Student: A tryptophan sits on a strand of the target, just before a short loop carrying a threonine and an aspartate. What does a site like that want from a binder? The target is a fungal-type protein kinase domain-containing protein from Agaricomycetes incertae sedis, possibly just one domain of it.

Target sequence: MHPPLTPNAIYAALYWRTDGKYHWALIVTDSSVSGKKLHATNLEDPTTWRYASDDFDVSAEWKPLVILAQIGVASEGTSSVDDILRMIPMATPACDSPHPFTCRIWFREAVRVLIAQGMVTCRSVDALEKELTLLADDNGNSVALGRPWKLHSDVDSVS

Starting minibinder, 92 residues: MTIKDLRKKFKKLKKVMERLLKKFLGLSKKKIKKILKMNKKVFEEGIKEVEEKGIDEKEFLETYKERAVKNFGYQFQHEDFIKELEKEFKKI

The predicted pose of the binder on its target:
Amino acid sequence: MHPPLTPNAIYAALYWRTDGKYHWALIVTDSSVSGKKLHATNLEDPTTWRYASDDFDVSAEWKPLVILAQIGVASEGTSSVDDILRMIPMATPACDSPHPFTCRIWFREAVRVLIAQGMVTCRSVDALEKELTLLADDNGNSVALGRPWKLHSDVDSVS
Amino acid sequence: MTIKDLRKKFKKLKKVMERLLKKFLGLSKKKIKKILKMNKKVFEEGIKEVEEKGIDEKEFLETYKERAVKNFGYQFQHEDFIKELEKEFKKI
């Protein structure tokens, strides 16, 4: 099946895409299997990005999840994180200019916000993004064939 | 079924994907090329597993078809595209 998740934790979630990029989301857990998936999405309209907060259950996840990587702690629960992250504008922050806004750029800003809140300890968002990409690259094509996602509990960039 | 037969089947699957991505989603030629290239990489990694682990070629082909349909469904969420993709894949 899958290894249990740590409750009240923050996970980076990368999903396989048919175009060779990943979809980036944060999972904030409230149990060993469940929580909230927090991300920017343009699935409904490719020209419009919106914030999404979806119920997440790892045992019922149909989308091609590649990795879950533990990056932080959510001691005050999923609603607290959701309230904080929904305030992030759907626009590229100045420090990420001139990159177009995407789920990845949102994820970068979300991590910065979580660092400011003390929920993530991370020296470099660039290093974290690179590490997560490499971890996902090891497993992405296998997941597209139906192989299981991988759990990473010891992410170097946040230790 | 042989590895050569699997690659021949993929060429047919690729043509179906290309046609339906254009017809239903109106994607540019450049974007379709990226999608087809990624799906080829996935298929070829599957072929390596067939060779290394002795997986039944026909079983792998059916697994690939099923997973590809699901993955396209998650990516695009377009009912008519997915229905037609599944229908055409069954012919191969």

Tutor: Every structure and outcome here is computed, not measured. The binder meets the site mainly through its second and third helices. Each mutant is made from the best design so far, the baseline, and compared with it.

Student: On binder helix 2, M38 rests against target W16, T18 and G20. What does M38N do?

Tutor: It is predicted to boost binding and joins the baseline. N38 leaves W16, lies along target T18, D19 and G20, and hydrogen bonds to the backbone of R17 and T18. A short amide probably suits this exposed backbone, which methionine can only cover.

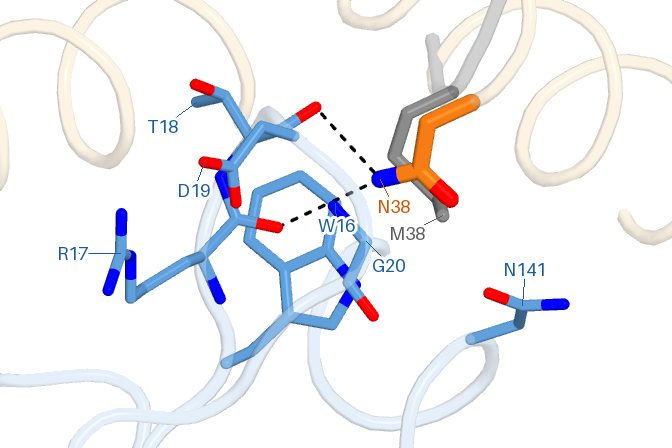
M38N with target W16, R17, T18, D19, G20 and N141, showing the old side chain in gray, the new in orange and target residues in blue. The close-ups each come from a single predicted structure, whose polar contacts are dashed; the text goes by what most predictions agree on, which may be fewer bonds.

Student: F76, on binder helix 3, only grazes target T18. How about F76Y?

Tutor: This mutant ranks higher, so the edit is kept. Y76 touches T18 and hydrogen bonds to it. The added hydroxyl plausibly gives the ring a way to engage a polar neighbor.

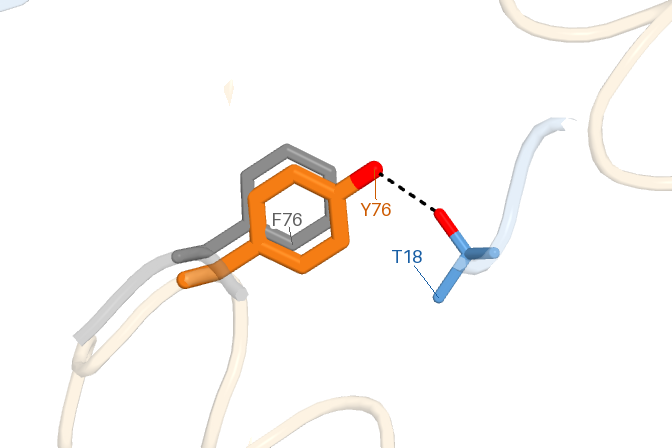
F76Y beside target T18.

Student: Binder V42 nestles among target W16, N141, A144 and L145, while binder Y74 lies against target W62, K63 and P64. What happens with V42E+Y74W?

Tutor: It is predicted to bind far worse, and the baseline stands. E42 hydrogen bonds to W16 and touches target S142 but loses valine's other partners. W74 adds target Y15. Contacts shift elsewhere too, and binder N38 loses its bond to target R17. Burying a charge in a largely nonpolar spot may be the problem, but the bulkier W74 could also contribute.

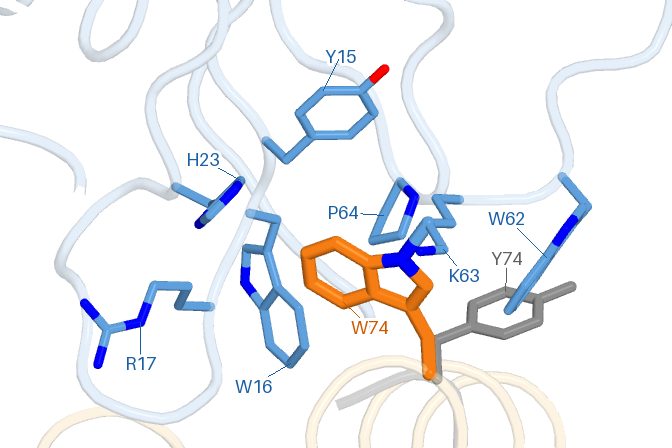
Y74W with target Y15, W16, R17, H23, W62, K63 and P64.

Student: Binder I35 touches target T18 and D19, and binder E49 forms a salt bridge with target R147. What of I35Y+E49W?

Tutor: That mutant ranks lower and is dropped. Y35 keeps the same partners, while W49 trades the salt bridge for contact with target S142, L145 and R147. Binder Y76 also loses its bond to T18. A large ring at 35 might disturb the fit around that loop, though the two effects aren't separated.

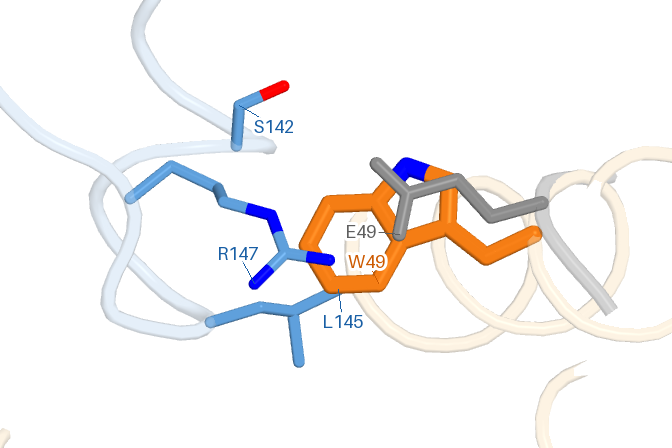
E49W with target S142, L145 and R147.

Student: Binder K34 sits near the like charge of target K21. Binder Q75 touches target R17 and T18, hydrogen bonding to T18's side chain and backbone. How does K34R+Q75D fare?

Tutor: It is a better predicted binder and becomes the baseline. R34, still near K21, now hydrogen bonds to the backbone of target D19. D75 keeps both bonds to T18, and its negative charge may suit nearby R17. Either edit could carry the gain, which comes despite binder Y76 losing contact with T18.

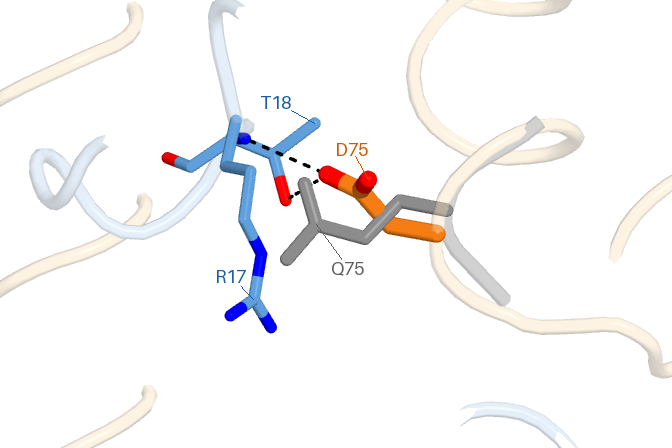
Q75D with target R17 and T18.

Student: Binder N38 hydrogen bonds to the target backbone at R17 and T18. What if N38Q lengthens it?

Tutor: Predicted binding is about the same, so N38 stays. Q38 keeps the R17 bond, loses the T18 bond and reaches target W16. The new packing may offset the missing bond.

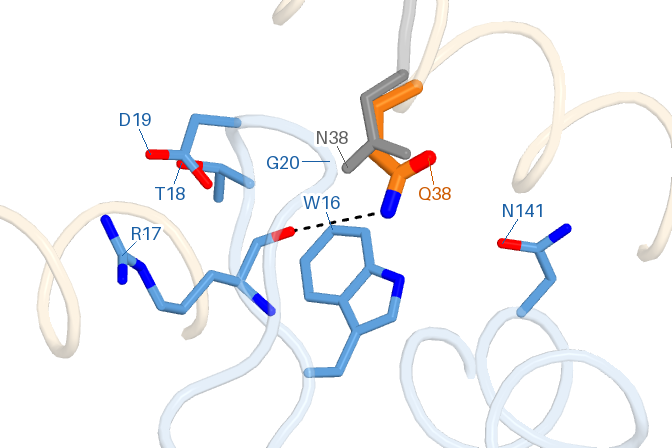
N38Q with target W16, R17, T18, D19, G20 and N141.

Student: Binder F72 leans on target T18. And F72M?

Tutor: It ranks level with the baseline and isn't kept. M72 also rests on T18, suggesting that this contact doesn't require a ring.

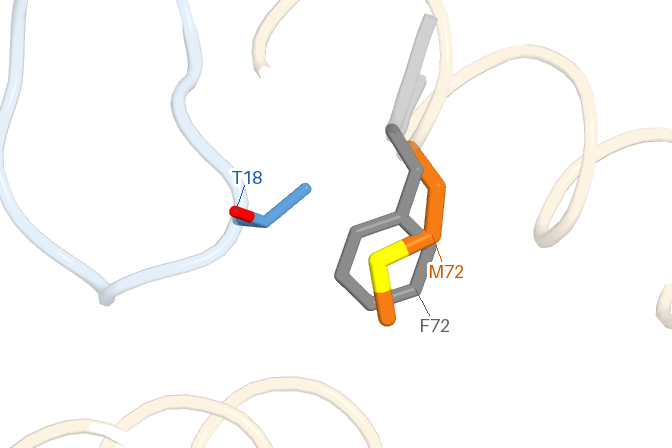
F72M beside target T18.

Student: Binder E45 touches target N141 and L145 and hydrogen bonds to S142. What does E45F do?

Tutor: It is computed to be favorable and is carried forward. F45 gives up the hydrogen bond and lies across all three residues on that target helix. A broad nonpolar ring probably covers L145 better than a carboxylate does.

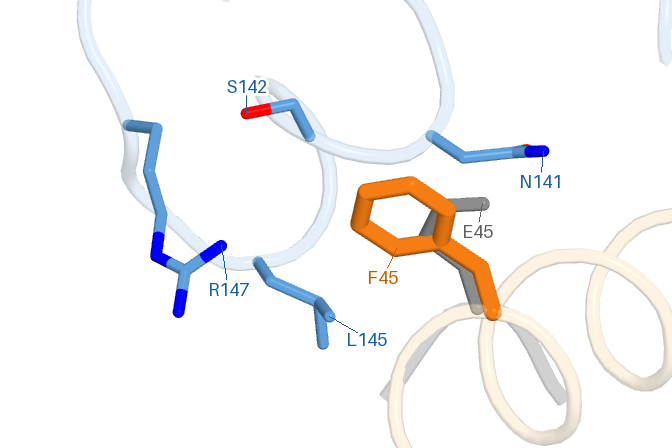
E45F with target N141, S142, L145 and R147.

Student: Binder R67 runs alongside target L145 and G146. How about R67K?

Tutor: Predicted binding hardly moves, and R67 remains. K67 touches the same pair, so either long, basic side chain seems to serve.

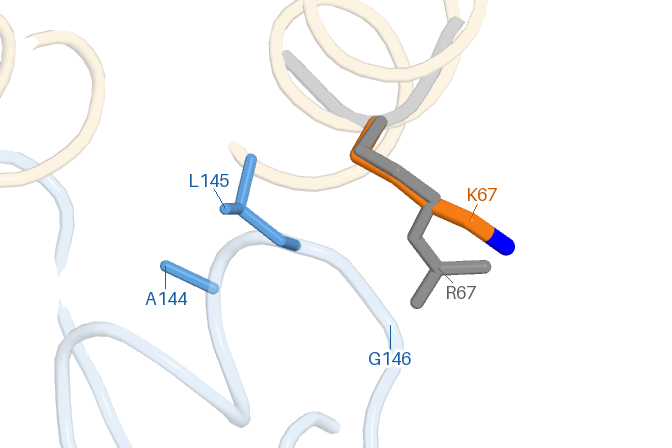
R67K with target A144, L145 and G146.

Student: Binder F45 now covers target N141, S142 and L145. What about adding a hydroxyl with F45Y?

Tutor: That is computed to be neutral, so F45 stays. Y45 covers the same residues, which suggests that the ring is the useful part.

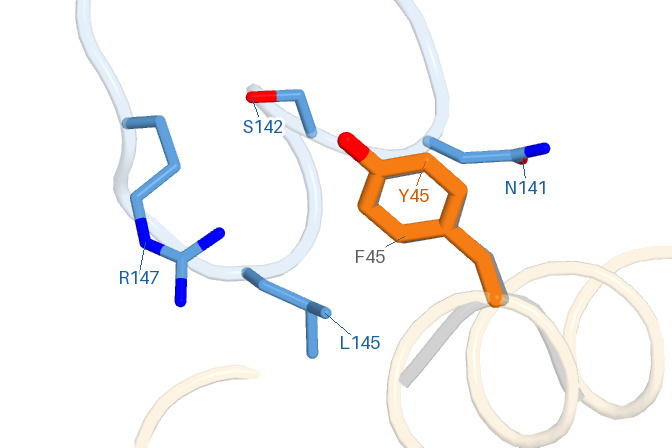
F45Y with target N141, S142, L145 and R147.

Student: Binder E49 pairs with target R147, while binder N71 touches target W16 and hydrogen bonds to the A144 backbone. What comes of E49W+N71M?

Tutor: It ranks about the same, and neither edit is kept. W49 again lies against target S142, L145 and R147. M71 touches target W16 and P64 without the hydrogen bond, while binder R67 gains bonds to the target backbone at V143 and A144. Gains and losses may cancel. This also hints that I35Y contributes to the lower rank of I35Y+E49W, although the baselines differ.

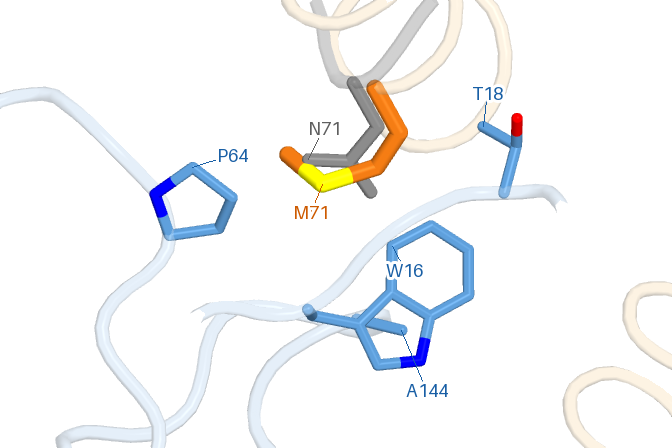
N71M with target W16, T18, P64 and A144.

Student: Binder K31 makes a salt bridge with target D19. What does K31R change?

Tutor: It is predicted to bind about as well, and the baseline holds. R31 has no lasting contact with the target, so that salt bridge probably contributes little.

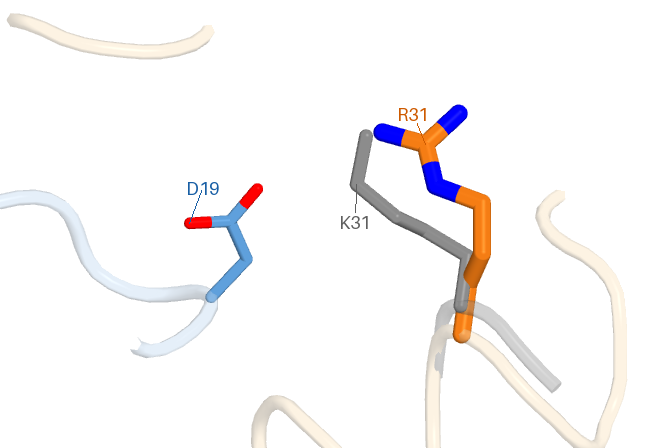
K31R with target D19.

Student: And E49K, reversing the binder charge that pairs with target R147?

Tutor: The rank is essentially unchanged, and E49 stays. K49 finds no stable partner on the target. Exposed salt bridges often add little because water competes for both charges, which may apply here.

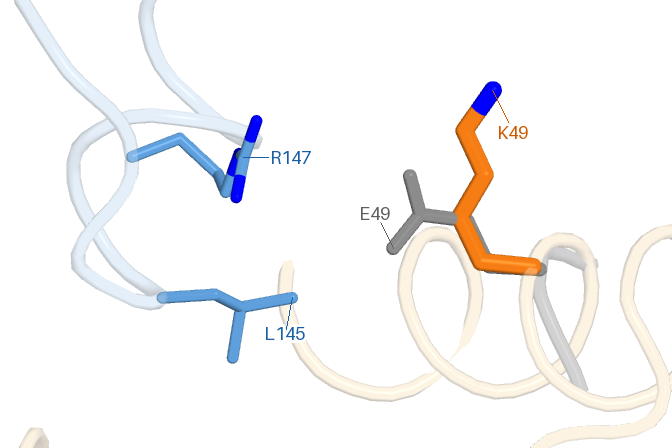
E49K with target L145 and R147.

Student: Binder I35 now touches just target D19, and binder N71 still meets target W16 and the A144 backbone. How does I35L+N71F do?

Tutor: It is a poorer predicted binder and is set aside. L35 touches target T18 and D19. F71 contacts target W16, P64 and A144 but cannot make the hydrogen bond. Binder K31 loses its salt bridge, and binder V42 its contact with target N141. Since the M71 mutant loses the same hydrogen bond without a net penalty, the rigid ring or the leucine may be responsible.

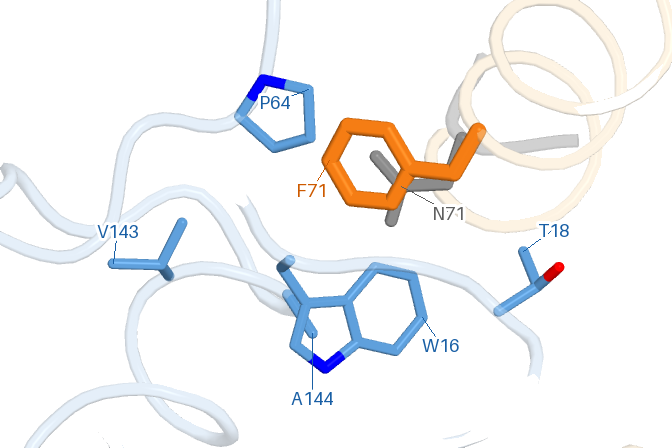
N71F with target W16, T18, P64, V143 and A144.

Student: What if K31E puts an acid where the binder's lysine pairs with target D19?

Tutor: It is computed to be neutral, so K31 remains. E31 makes no consistent target contact. As with K31R, the pairing appears dispensable.

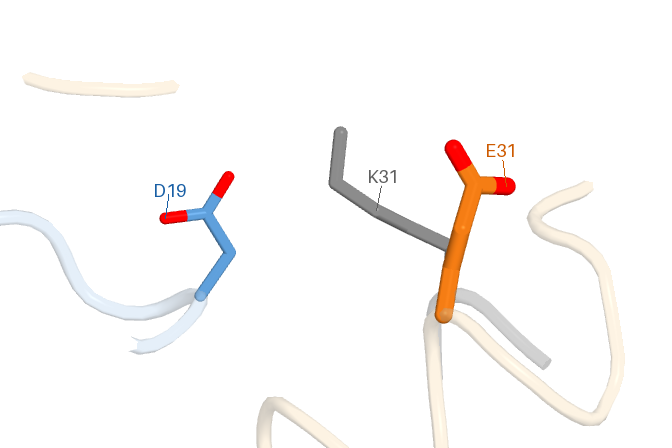
K31E with target D19.

Student: Back at binder F72, against target T18, what does F72H do?

Tutor: It is a comparable predicted binder and isn't adopted. H72 keeps the contact, and binder Y76 regains its hydrogen bond to T18 without evident benefit. Position 72 seems to accept quite different side chains.

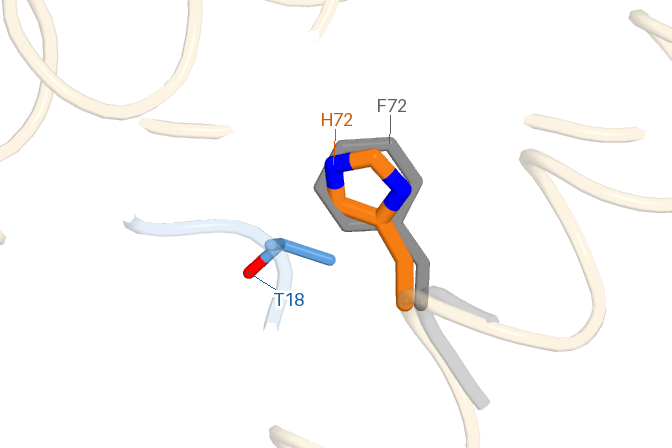
F72H beside target T18.

Student: Binder R34 touches target D19 and lies near target K21. How about R34H?

Tutor: It ranks alongside the baseline, which keeps R34. H34 only brushes D19. Less repulsion from K21 might balance the lost contact, or D75 might be the more useful half of K34R+Q75D.

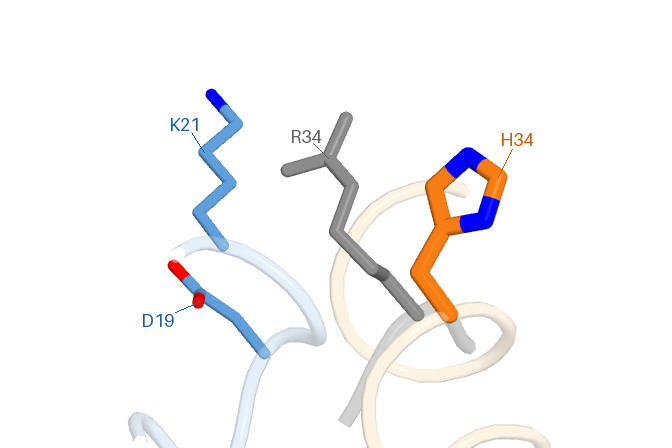
R34H with target D19 and K21.

Student: Binder I35 rests on target D19. What happens with the polar edit I35N?

Tutor: Predicted binding is similar, so I35 stays. N35 touches target T18 and D19 and hydrogen bonds to T18, while binder K31 loses its salt bridge and binder N38 its D19 contact. The position apparently needn't be hydrophobic.

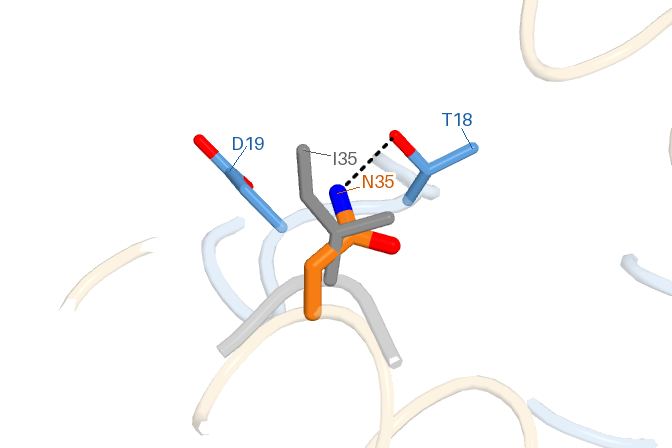
I35N with target T18 and D19.

Student: Which design comes out best overall?

Tutor: The baseline carrying K34R+M38N+E45F+Q75D+F76Y. It is predicted to bind far better than the start, and its interface is modelled with confidence.

Its sequence: MTIKDLRKKFKKLKKVMERLLKKFLGLSKKKIKRILKNNKKVFEFGIKEVEEKGIDEKEFLETYKERAVKNFGYDYQHEDFIKELEKEFKKI

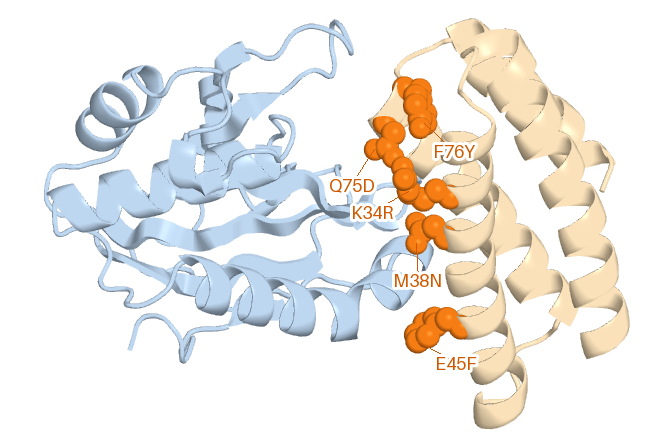
The final complex, with the target in pale blue, the binder in pale orange and side chains that differ from the start as orange spheres.

Student: So what does this target want from a binder?

Tutor: The predictions favor polar partners for target R17 and T18. An amide at binder position 38 bonds to their backbone, and binder D75 bonds to T18, though its benefit is seen only together with R34. Tyrosine is favored over phenylalanine at binder 76, even though its hydrogen bond comes and goes.

Around target W16 and the helix from N141 to L145, they favor nonpolar cover: a compact valine at binder 42 and phenylalanine or tyrosine at 45. Binder N71 and Y74 add hydrogen bonds to the target backbone at A144 and W62. Binder positions 31, 34, 49, 67 and 72 tolerate the single edits tried, and neither salt bridge looks essential.

The combinations to avoid, as modelled, are above all a charge at binder 42 with tryptophan at 74, and also the pairs that put an aromatic ring at 35 or 71. Each warning rests on two edits made together, so none singles out one side chain.